The target is the UPF0201 protein CW703_04115 from Candidatus Bathyarchaeota.

Target sequence: MKFHLKGQVKIYPTEDLEKVKTAVENIFSSINFRLEDAGDFQVLFFESETMDSLQKMKNILRQDQIRDAVRRFLNERIEENKIRFWLNKQVAFVGHVSVCEIPTESSLGPIEVEIECEDPKKLVDWLSPSSIQ
Starting binder sequence: DFEKKAKLIFDDFIFMASSSYFDGVVSPEDYSITKNEDGSYTLRLNVSKNPRLKKLLLLIMKKGFIYDDGDISIDISYDEDDDDFYVTVRRN

A model of the two together, with the target as the first chain:
């Protein structure tokens, strides 16, 4: 089954590259980074071909007791074989997850994530299962 | 420009505080921005109605801010009597 996670995050001059990289690594594992200079800011790209990349996020959603809210949010953002969502950088830096309302949630830009997989609804159910069941 | 950087930082902080996942409705009375005599800027943010946001801000106090360009410093403090966080941005 095909799984591909890719993301990007802008790094502005008021931000520290290593801290932004830490923010991404706090949420995702088993990822490869690539940095590009875009003049006014840098862009840190990351990607993975394994669902292991989501294991940290899955644990955070359970521990913080936000699985029902995140599940509803992600289900509303499934388009065909893709899920797109955005995370707050500062929240990720301290090891937590706050999904952003796109694209106006942050003046400094969010962590942008896109997951392509065969069954996005099944993936969301695995990532953020209902706490009632 | 220092003033511009301070405004960007505070805007991002207010957006974070207004996230629907914290059930936060940030009213104008819940925050204020002040320019201090020394030229620094302080954001006051009340969290009395948002315990999830309070927990997050305490973690930020402990672990630090993502913002850092070497020319500024950011301090955060908490007034437990009023449930107010104060975020101050200074030029180094």
């Amino acid at each position: 089954m095909k799984f591909h996670l890719k993301g990007q995050v802008k790094i502005y001059p008021t931000e520290d590259l290593e801290k932004v990289k830490t923010a991404v690594e706090n949420i995702f594992s088993s990822i490869n980074f690539r940095l590009e200079d875009a003049g006014d800011f840098q862009v840190l790209f990351f990607e993975s071909e394994t669902m292991d990349s989501l294991q940290k996020m899955k644990n955070i959603l359970r521990q913080d007791q936000i699985r029902d809210a995140v599940r509803r949010f992600l289900n509303e953002r499934i388009e065909e074989n893709k899920i797109r969502f955005w995370l707050n950088k500062q929240v990720a830096f301290v090891g937590h997850v706050s999904v952003c309302e796109i694209p106006t949630e942050s003046s400094l830009g969010p962590i942008e994530v896109e997951i392509e997989c065969e069954d996005p609804k099944k993936l969301v159910d695995w990532l953020s299962p209902s706490s009632i069941q | 420009d220092f003033e511009k950087k301070a405004k960007l930082i505070f805007d991002d902080f207010i957006f974070m505080a207004s996230s629907s996942y914290f059930d936060g409705v940030v009213s104008p009375e819940d925050y204020s921005i002040t320019k201090n005599e020394d030229g620094s800027y302080t954001l006051r943010l009340n969290v009395s109605k948002n315990p999830r946001l309070k927990k997050l801000l305490l973690l930020i106090m402990k672990k630090g801010f993502i913002y850092d360009d070497g020319d500024i410093s950011i301090d955060i403090s908490y007034d437990e009597d009023d449930d107010d966080f104060y975020v101050t941005v200074r030029r180094n």

The structures and effects below are all computed, not measured: each effect rests on how favorably a structure prediction model rated the interface.

Editing the starting design, the first reference, by L8V/F15S/L56I/K63V was predicted to make it bind the target more strongly, and all four changes were carried forward. On the binder's first helix, Val8 kept the backbone hydrogen bond to the target's Ser107 but lost Leu8's packing on Leu108. Phe15 had packed on Glu105; Ser15 instead hydrogen-bonded to that residue's backbone. On the second helix, Ile56 still packed on Val91, while Val63 replaced a lysine and packed on both Phe93 and Val94. A nonpolar side chain probably suits those two better than a charged one, though the four changes were not separated.

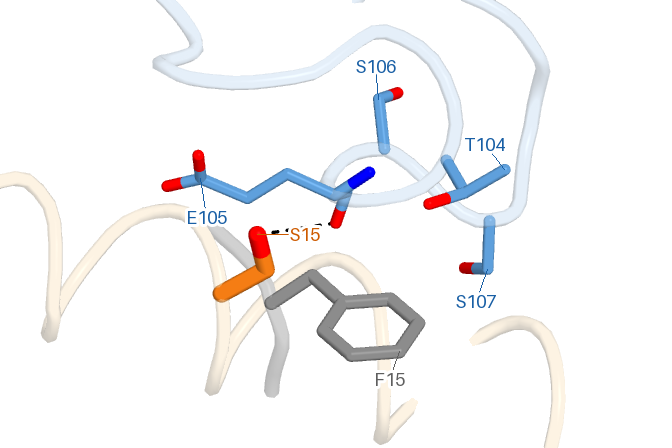
Close-up of F15S near the target's Thr104, Glu105, Ser106 and Ser107, with the old side chain gray, the new one orange and the target's residues blue. In every panel, a dashed line is a polar contact in that particular model; a bond that most other predictions lack is treated as absent in the text.

According to the prediction, the D11N/L59F/I60L/F65I variant bound the target far worse than the reference, which stayed in place. Residue 11, on helix 1, only grazed the target's Ser107 before and after. On helix 2, Phe59 kept Leu59's packing on Val94 but lost His96, and Leu60 held the same contacts as Ile60. In the following loop, Ile65 kept the backbone hydrogen bond to Lys19 and added packing on Gln90. The edited positions therefore explain little. Elsewhere, the salt bridge from the binder's Lys55 to the target's Asp64 disappeared, which may have contributed.

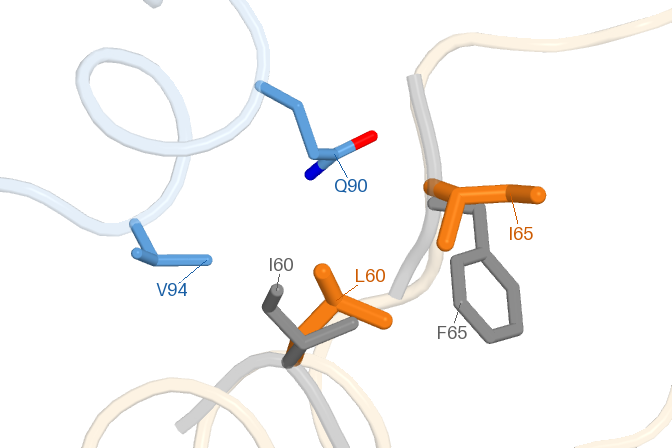
Close-up of F65I and I60L with the target's Gln90 and Val94.

The F13Q/S20V variant's predicted binding to the target outperformed the reference, and both changes were kept. Phe13, on helix 1, had no steady contact with the target, and Gln13 made only a slight one with Gln90. At the end of the same helix, Ser20 had hydrogen-bonded to Glu101; Val20 formed a backbone hydrogen bond to Ser98 instead. Nearby, the binder's Ser19 also gained hydrogen bonds to Ser98, and Met16 packed on Asn88. These new contacts may account for the gain, but the pair cannot be divided.

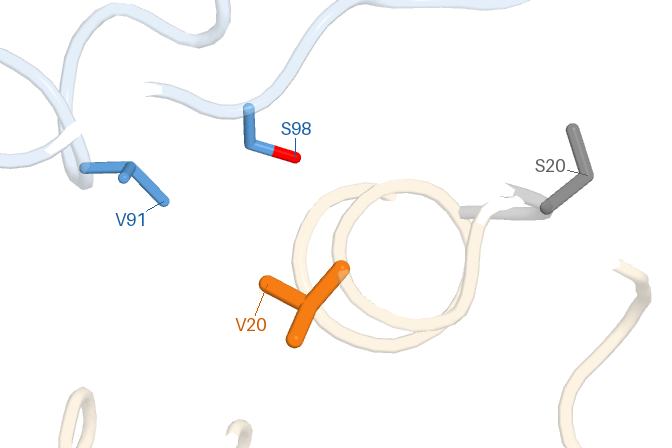
Close-up of S20V with the target's Val91 and Ser98, the old binder laid onto the new pose.

With K55R/G64N, the binder was predicted to bind the target less strongly, so the reference was unchanged. Lys55, on helix 2, had formed a salt bridge with the target's Asp64. Arg55 carries the same charge but made no steady contact. In the loop after that helix, Asn64 kept Gly64's backbone hydrogen bond to Gln90. Ile56 and Leu59 both lost their packing on His96. The missing salt bridge is a plausible cost, although G64N may have added its own.

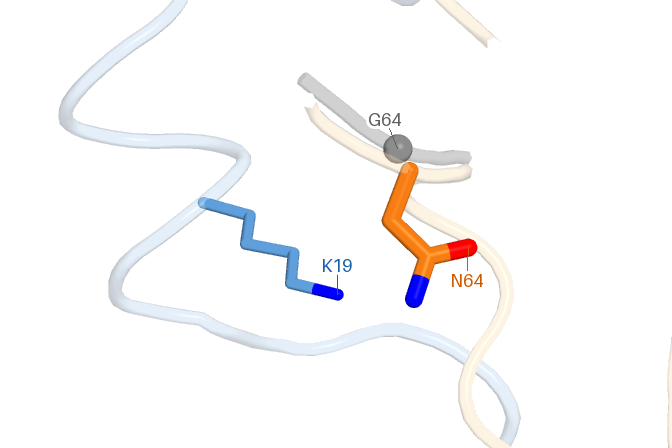
Close-up of G64N with the target's Lys19.

According to the prediction, the S18N/K55I variant bound the target far worse than the reference, which was retained. Ser18, on helix 1, had only brushed the target's Glu105, and Asn18 lost even that. On helix 2, Ile55 could not replace the salt bridge between Lys55 and Asp64, since it has no charge. The salt bridge from the binder's Arg52 to the same aspartate vanished too. Losing both positive partners of Asp64 probably hurt.

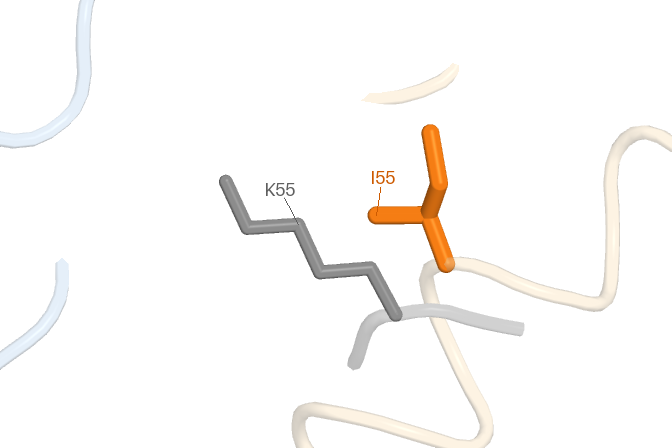
Close-up of K55I, the old binder laid onto the new pose, with no target residue close enough to be drawn.

The R52N/L59Q variant's predicted binding to the target underperformed the reference, and neither change was kept. On helix 2, Arg52 had joined three contacts: a salt bridge with the target's Asp64, packing on Ile66 and a hydrogen bond to the backbone of Val97. Asn52, shorter and uncharged, only grazed Asp64 and Ile66. Gln59 still packed on Val94 but lost Leu59's contact with His96. The loss of Arg52's charge and reach may explain much of the drop, but L59Q could have contributed.

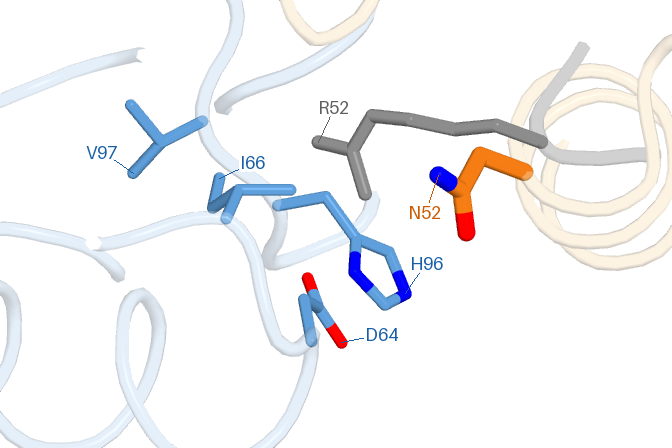
Close-up of R52N with the target's Asp64, Ile66, His96 and Val97.

Editing the binder by D12A/F22K/R52I/I60V was predicted to make it bind the target much less strongly, and the reference stood. On helix 1, Ala12 lost Asp12's hydrogen bond to Ser106 and packing on Leu108. In the loop after it, Phe22 had packed on Ile66, Ala69, Val70 and Val99; Lys22 held none of them. On helix 2, Ile52 lost all of Arg52's contacts, while Val60 packed on Val94 instead of Gln90. So many contacts went at once that the damage cannot be assigned to one change.

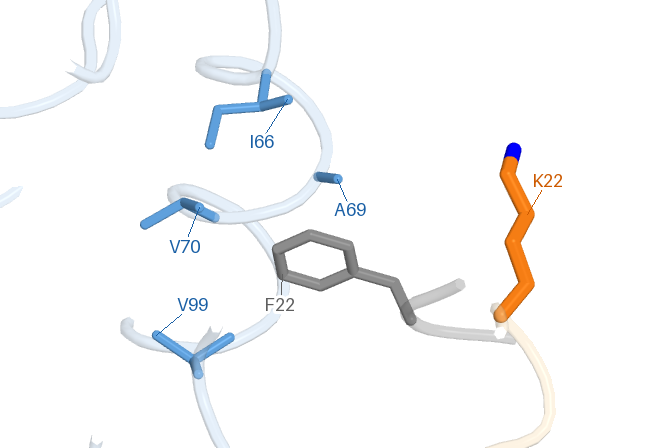
Close-up of F22K with the target's Ile66, Ala69, Val70 and Val99.

According to the prediction, the V20L/F22H variant bound the target no differently from the reference, which was kept. Leu20, at the end of helix 1, only grazed the target's Ser98, without Val20's backbone hydrogen bond. His22, in the next loop, lost all of Phe22's packing on Ile66, Ala69, Val70 and Val99. Ile56 gained packing on Val94. These losses would suggest a weaker binder, so the contacts do not explain the near tie; they do suggest that Phe22's packing is not indispensable.

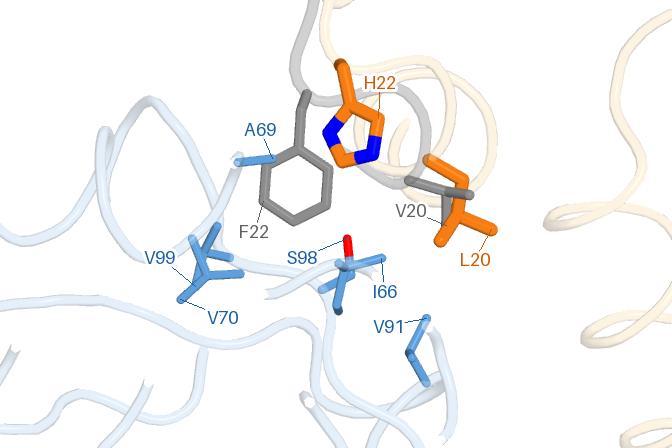
Close-up of F22H and V20L with the target's Ile66, Ala69, Val70, Val91, Ser98 and Val99.

The S18R/R52G/I56T/D69F variant's predicted binding to the target fell below that of the reference, so none of the four was carried forward. Arg18, on helix 1, grazed the target's Glu105 just as Ser18 had. On helix 2, Gly52 has no side chain to replace Arg52's contacts with Asp64, Ile66 and Val97, and Thr56 only skimmed Val91 and Val94 where Ile56 had packed on Val91 and His96. In the late loop, Phe69 still packed on Thr14. The thinner contacts along helix 2 are the likelier cause.

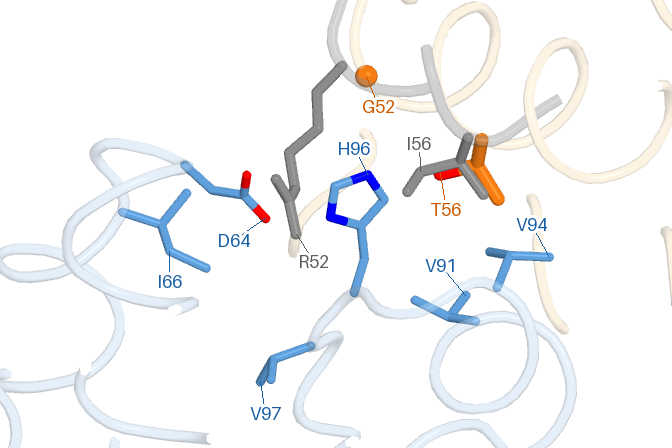
Close-up of I56T and R52G with the target's Asp64, Ile66, Val91, Val94, His96 and Val97.

With M16N/S19N, the binder was predicted to bind the target less strongly, and the reference remained. Both positions lie on helix 1. Met16 had packed on the target's Asn88, Gln90 and Val91; Asn16 hydrogen-bonded to Asn88 and kept only Val91. Ser19 had made two hydrogen bonds to Ser98, one through its backbone. Asn19 packed on Cys100 and bonded to the backbone of Glu101 instead. Asparagine's smaller nonpolar surface at position 16 may have cost packing, but the two effects are not separated.

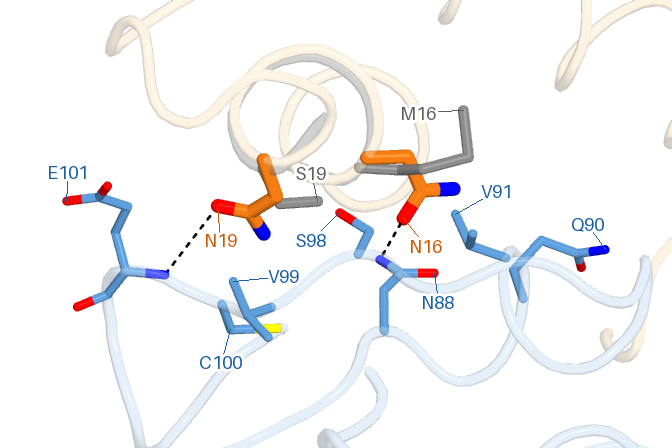
Close-up of S19N and M16N with the target's Asn88, Gln90, Val91, Ser98, Val99, Cys100 and Glu101.

According to the prediction, the I56R/I66F variant bound the target far worse than the reference, which was retained. Ile56, on helix 2, had packed on the target's Val91 and His96. Ile66, in the loop after it, had packed on Lys19, Val20, Lys89, Gln90 and Phe93, with a backbone hydrogen bond to Gln90. The variant's placement was too uncertain for new contacts to be read. A charged arginine probably fits poorly against Val91, and phenylalanine may be too bulky for Ile66's crowded site.

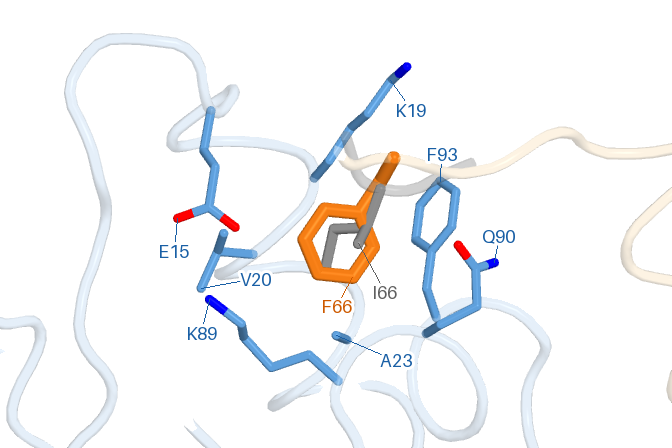
Close-up of I66F with the target's Glu15, Lys19, Val20, Ala23, Lys89, Gln90 and Phe93.

The I56V/Y67L variant's predicted binding to the target fell far short of the reference, and both changes were dropped. Val56, on helix 2, is only slightly smaller than the isoleucine that packed on Val91 and His96. In the late loop, Leu67 replaced a tyrosine that packed on Thr14, removing both its ring and its hydroxyl. Again the model could not place the variant reliably, so the old contacts alone cannot show which change mattered more.

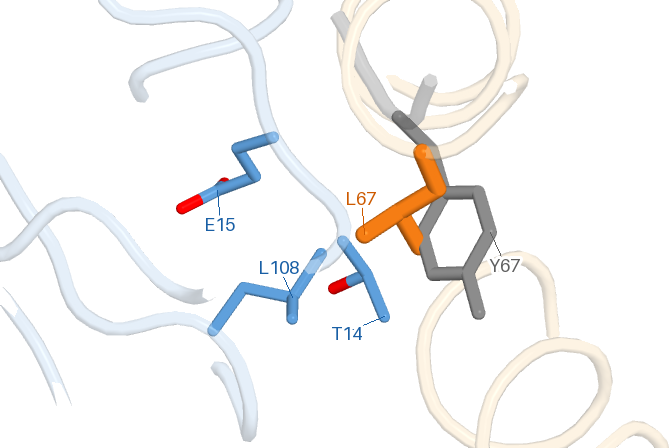
Close-up of Y67L with the target's Thr14, Glu15 and Leu108, the variant laid onto the earlier design's pose.

Editing the binder by F10L/Y67D was predicted to make it bind the target much less strongly, so the reference stayed. Residue 10, on helix 1, had no steady contact with the target as phenylalanine or leucine. In the late loop, Asp67 packed on Thr14, as Tyr67 had, and also on Leu108. Met16 lost its packing on Gln90. These contacts do not account for so large a drop, though losing the tyrosine's aromatic ring may be part of it.

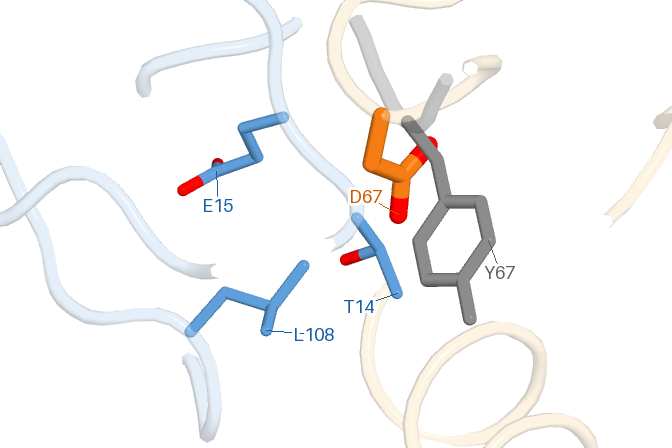
Close-up of Y67D with the target's Thr14, Glu15 and Leu108.

According to the prediction, the S19A/K55Y/D68A/D69N variant bound the target far worse than the reference, which was unchanged. Ala19, on helix 1, could not keep the side-chain hydrogen bond of Ser19 to Ser98. Tyr55, on helix 2, lacked the charge for Lys55's salt bridge with Asp64. In the late loop, Asp68 had paired with the target's Lys19 despite lying near the like-charged Asp16, and Asp69 had packed on Thr14. No reliable placement emerged, but removing three charges probably weakened the electrostatic match.

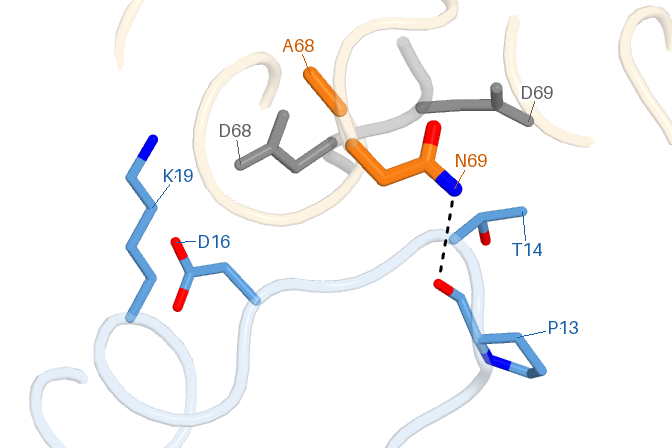
Close-up of D68A and D69N with the target's Pro13, Thr14, Asp16 and Lys19.

The D12S/S19P variant's predicted binding to the target underperformed the reference, and neither change was adopted. Both sit on helix 1. Asp12 had hydrogen-bonded to Ser106 and packed on Leu108, whereas Ser12 packed only on Ser107. Pro19 lost both of Ser19's hydrogen bonds to Ser98. Ser18 gained a hydrogen bond to the backbone of Val99, and Val20 packed on Ala69 and Phe73. These gains apparently did not offset the lost polar contacts.

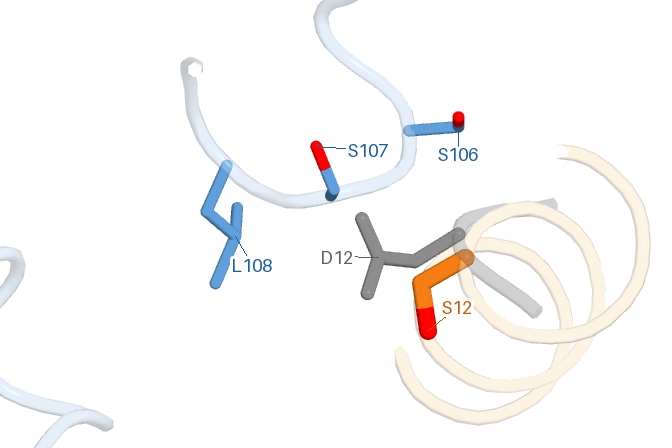
Close-up of D12S with the target's Ser106, Ser107 and Leu108.

With V8E/S19D, the binder was predicted to bind the target more strongly, and both changes entered the reference. On helix 1, Glu8 gave up Val8's backbone hydrogen bond to Ser107, kept the packing on Leu108 and hydrogen-bonded to Thr14. Asp19 retained the backbone bond to Ser98, hydrogen-bonded to Asn88 and packed on Asn88 and Cys100. Acidic side chains probably suit these polar neighbors, though the two changes were only tried together.

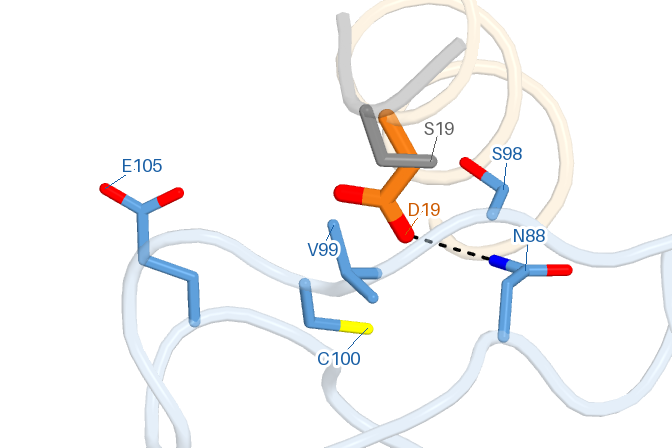
Close-up of S19D with the target's Asn88, Ser98, Val99, Cys100 and Glu105.

According to the prediction, the K5D/D12S variant bound the target far worse than the reference, which was kept. Near the start of helix 1, Lys5 had packed on the target's Thr14; Asp5 made no steady contact. Ser12 kept Asp12's packing on Leu108 but lost the hydrogen bond to Ser106. Glu8 also lost its hydrogen bond to Thr14. Reversing the charge at position 5 may have disturbed this end of the interface, but D12S shares the uncertainty.

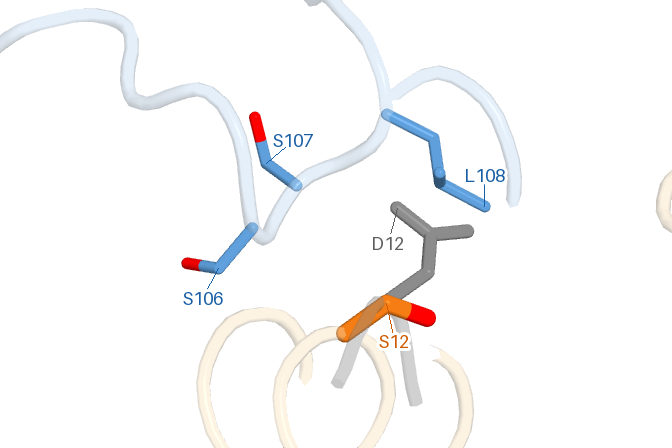
Close-up of D12S with the target's Ser106, Ser107 and Leu108.

The best design overall was therefore the V8E/S19D variant, which carries L8E/F13Q/F15S/S19D/S20V/L56I/K63V relative to the start and was predicted to bind far more strongly than it.

Final binder sequence: DFEKKAKEIFDDQISMASDVYFDGVVSPEDYSITKNEDGSYTLRLNVSKNPRLKKILLLIMKVGFIYDDGDISIDISYDEDDDDFYVTVRRN

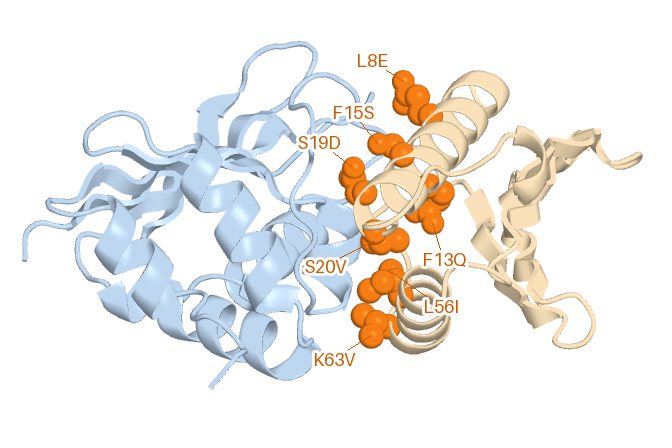
The whole final complex, with the target pale blue, the binder pale orange and the side chains that differ from the start shown as orange spheres.

The predictions favor a binder that meets this target with a nonpolar core and a charged or polar rim. On helix 2, residues 56, 59, 60 and 63 face the target's Gln90, Val91, Phe93, Val94 and His96, and call for nonpolar side chains. Isoleucine is favored at 56: threonine, arginine and valine all appeared in weaker variants, though never alone. In the loop that follows, Ile66 fills a crowded site, and Tyr67 is best kept, since both of its replacements came with large predicted losses.

Around that core, charge matters. Arg52 and Lys55 both serve the target's Asp64, and every variant that replaced either was predicted to be weaker, even when arginine took the place of lysine. On helix 1, Lys5, Glu8, Asp12 and Asp19 suit the polar stretch formed by Thr14, Asn88, Ser98 and Ser106, while Met16 adds packing. Asp68 and Asp69 lie near Lys19, where negative charge is reasonable.

What to avoid, then, is a charged side chain against the nonpolar core, or an uncharged one at the positions that pair with Asp64. Position 22 seems more tolerant, since histidine there, together with V20L, left the prediction unchanged. Most changes were tested in groups, so these preferences are best treated as well-supported guesses about single positions.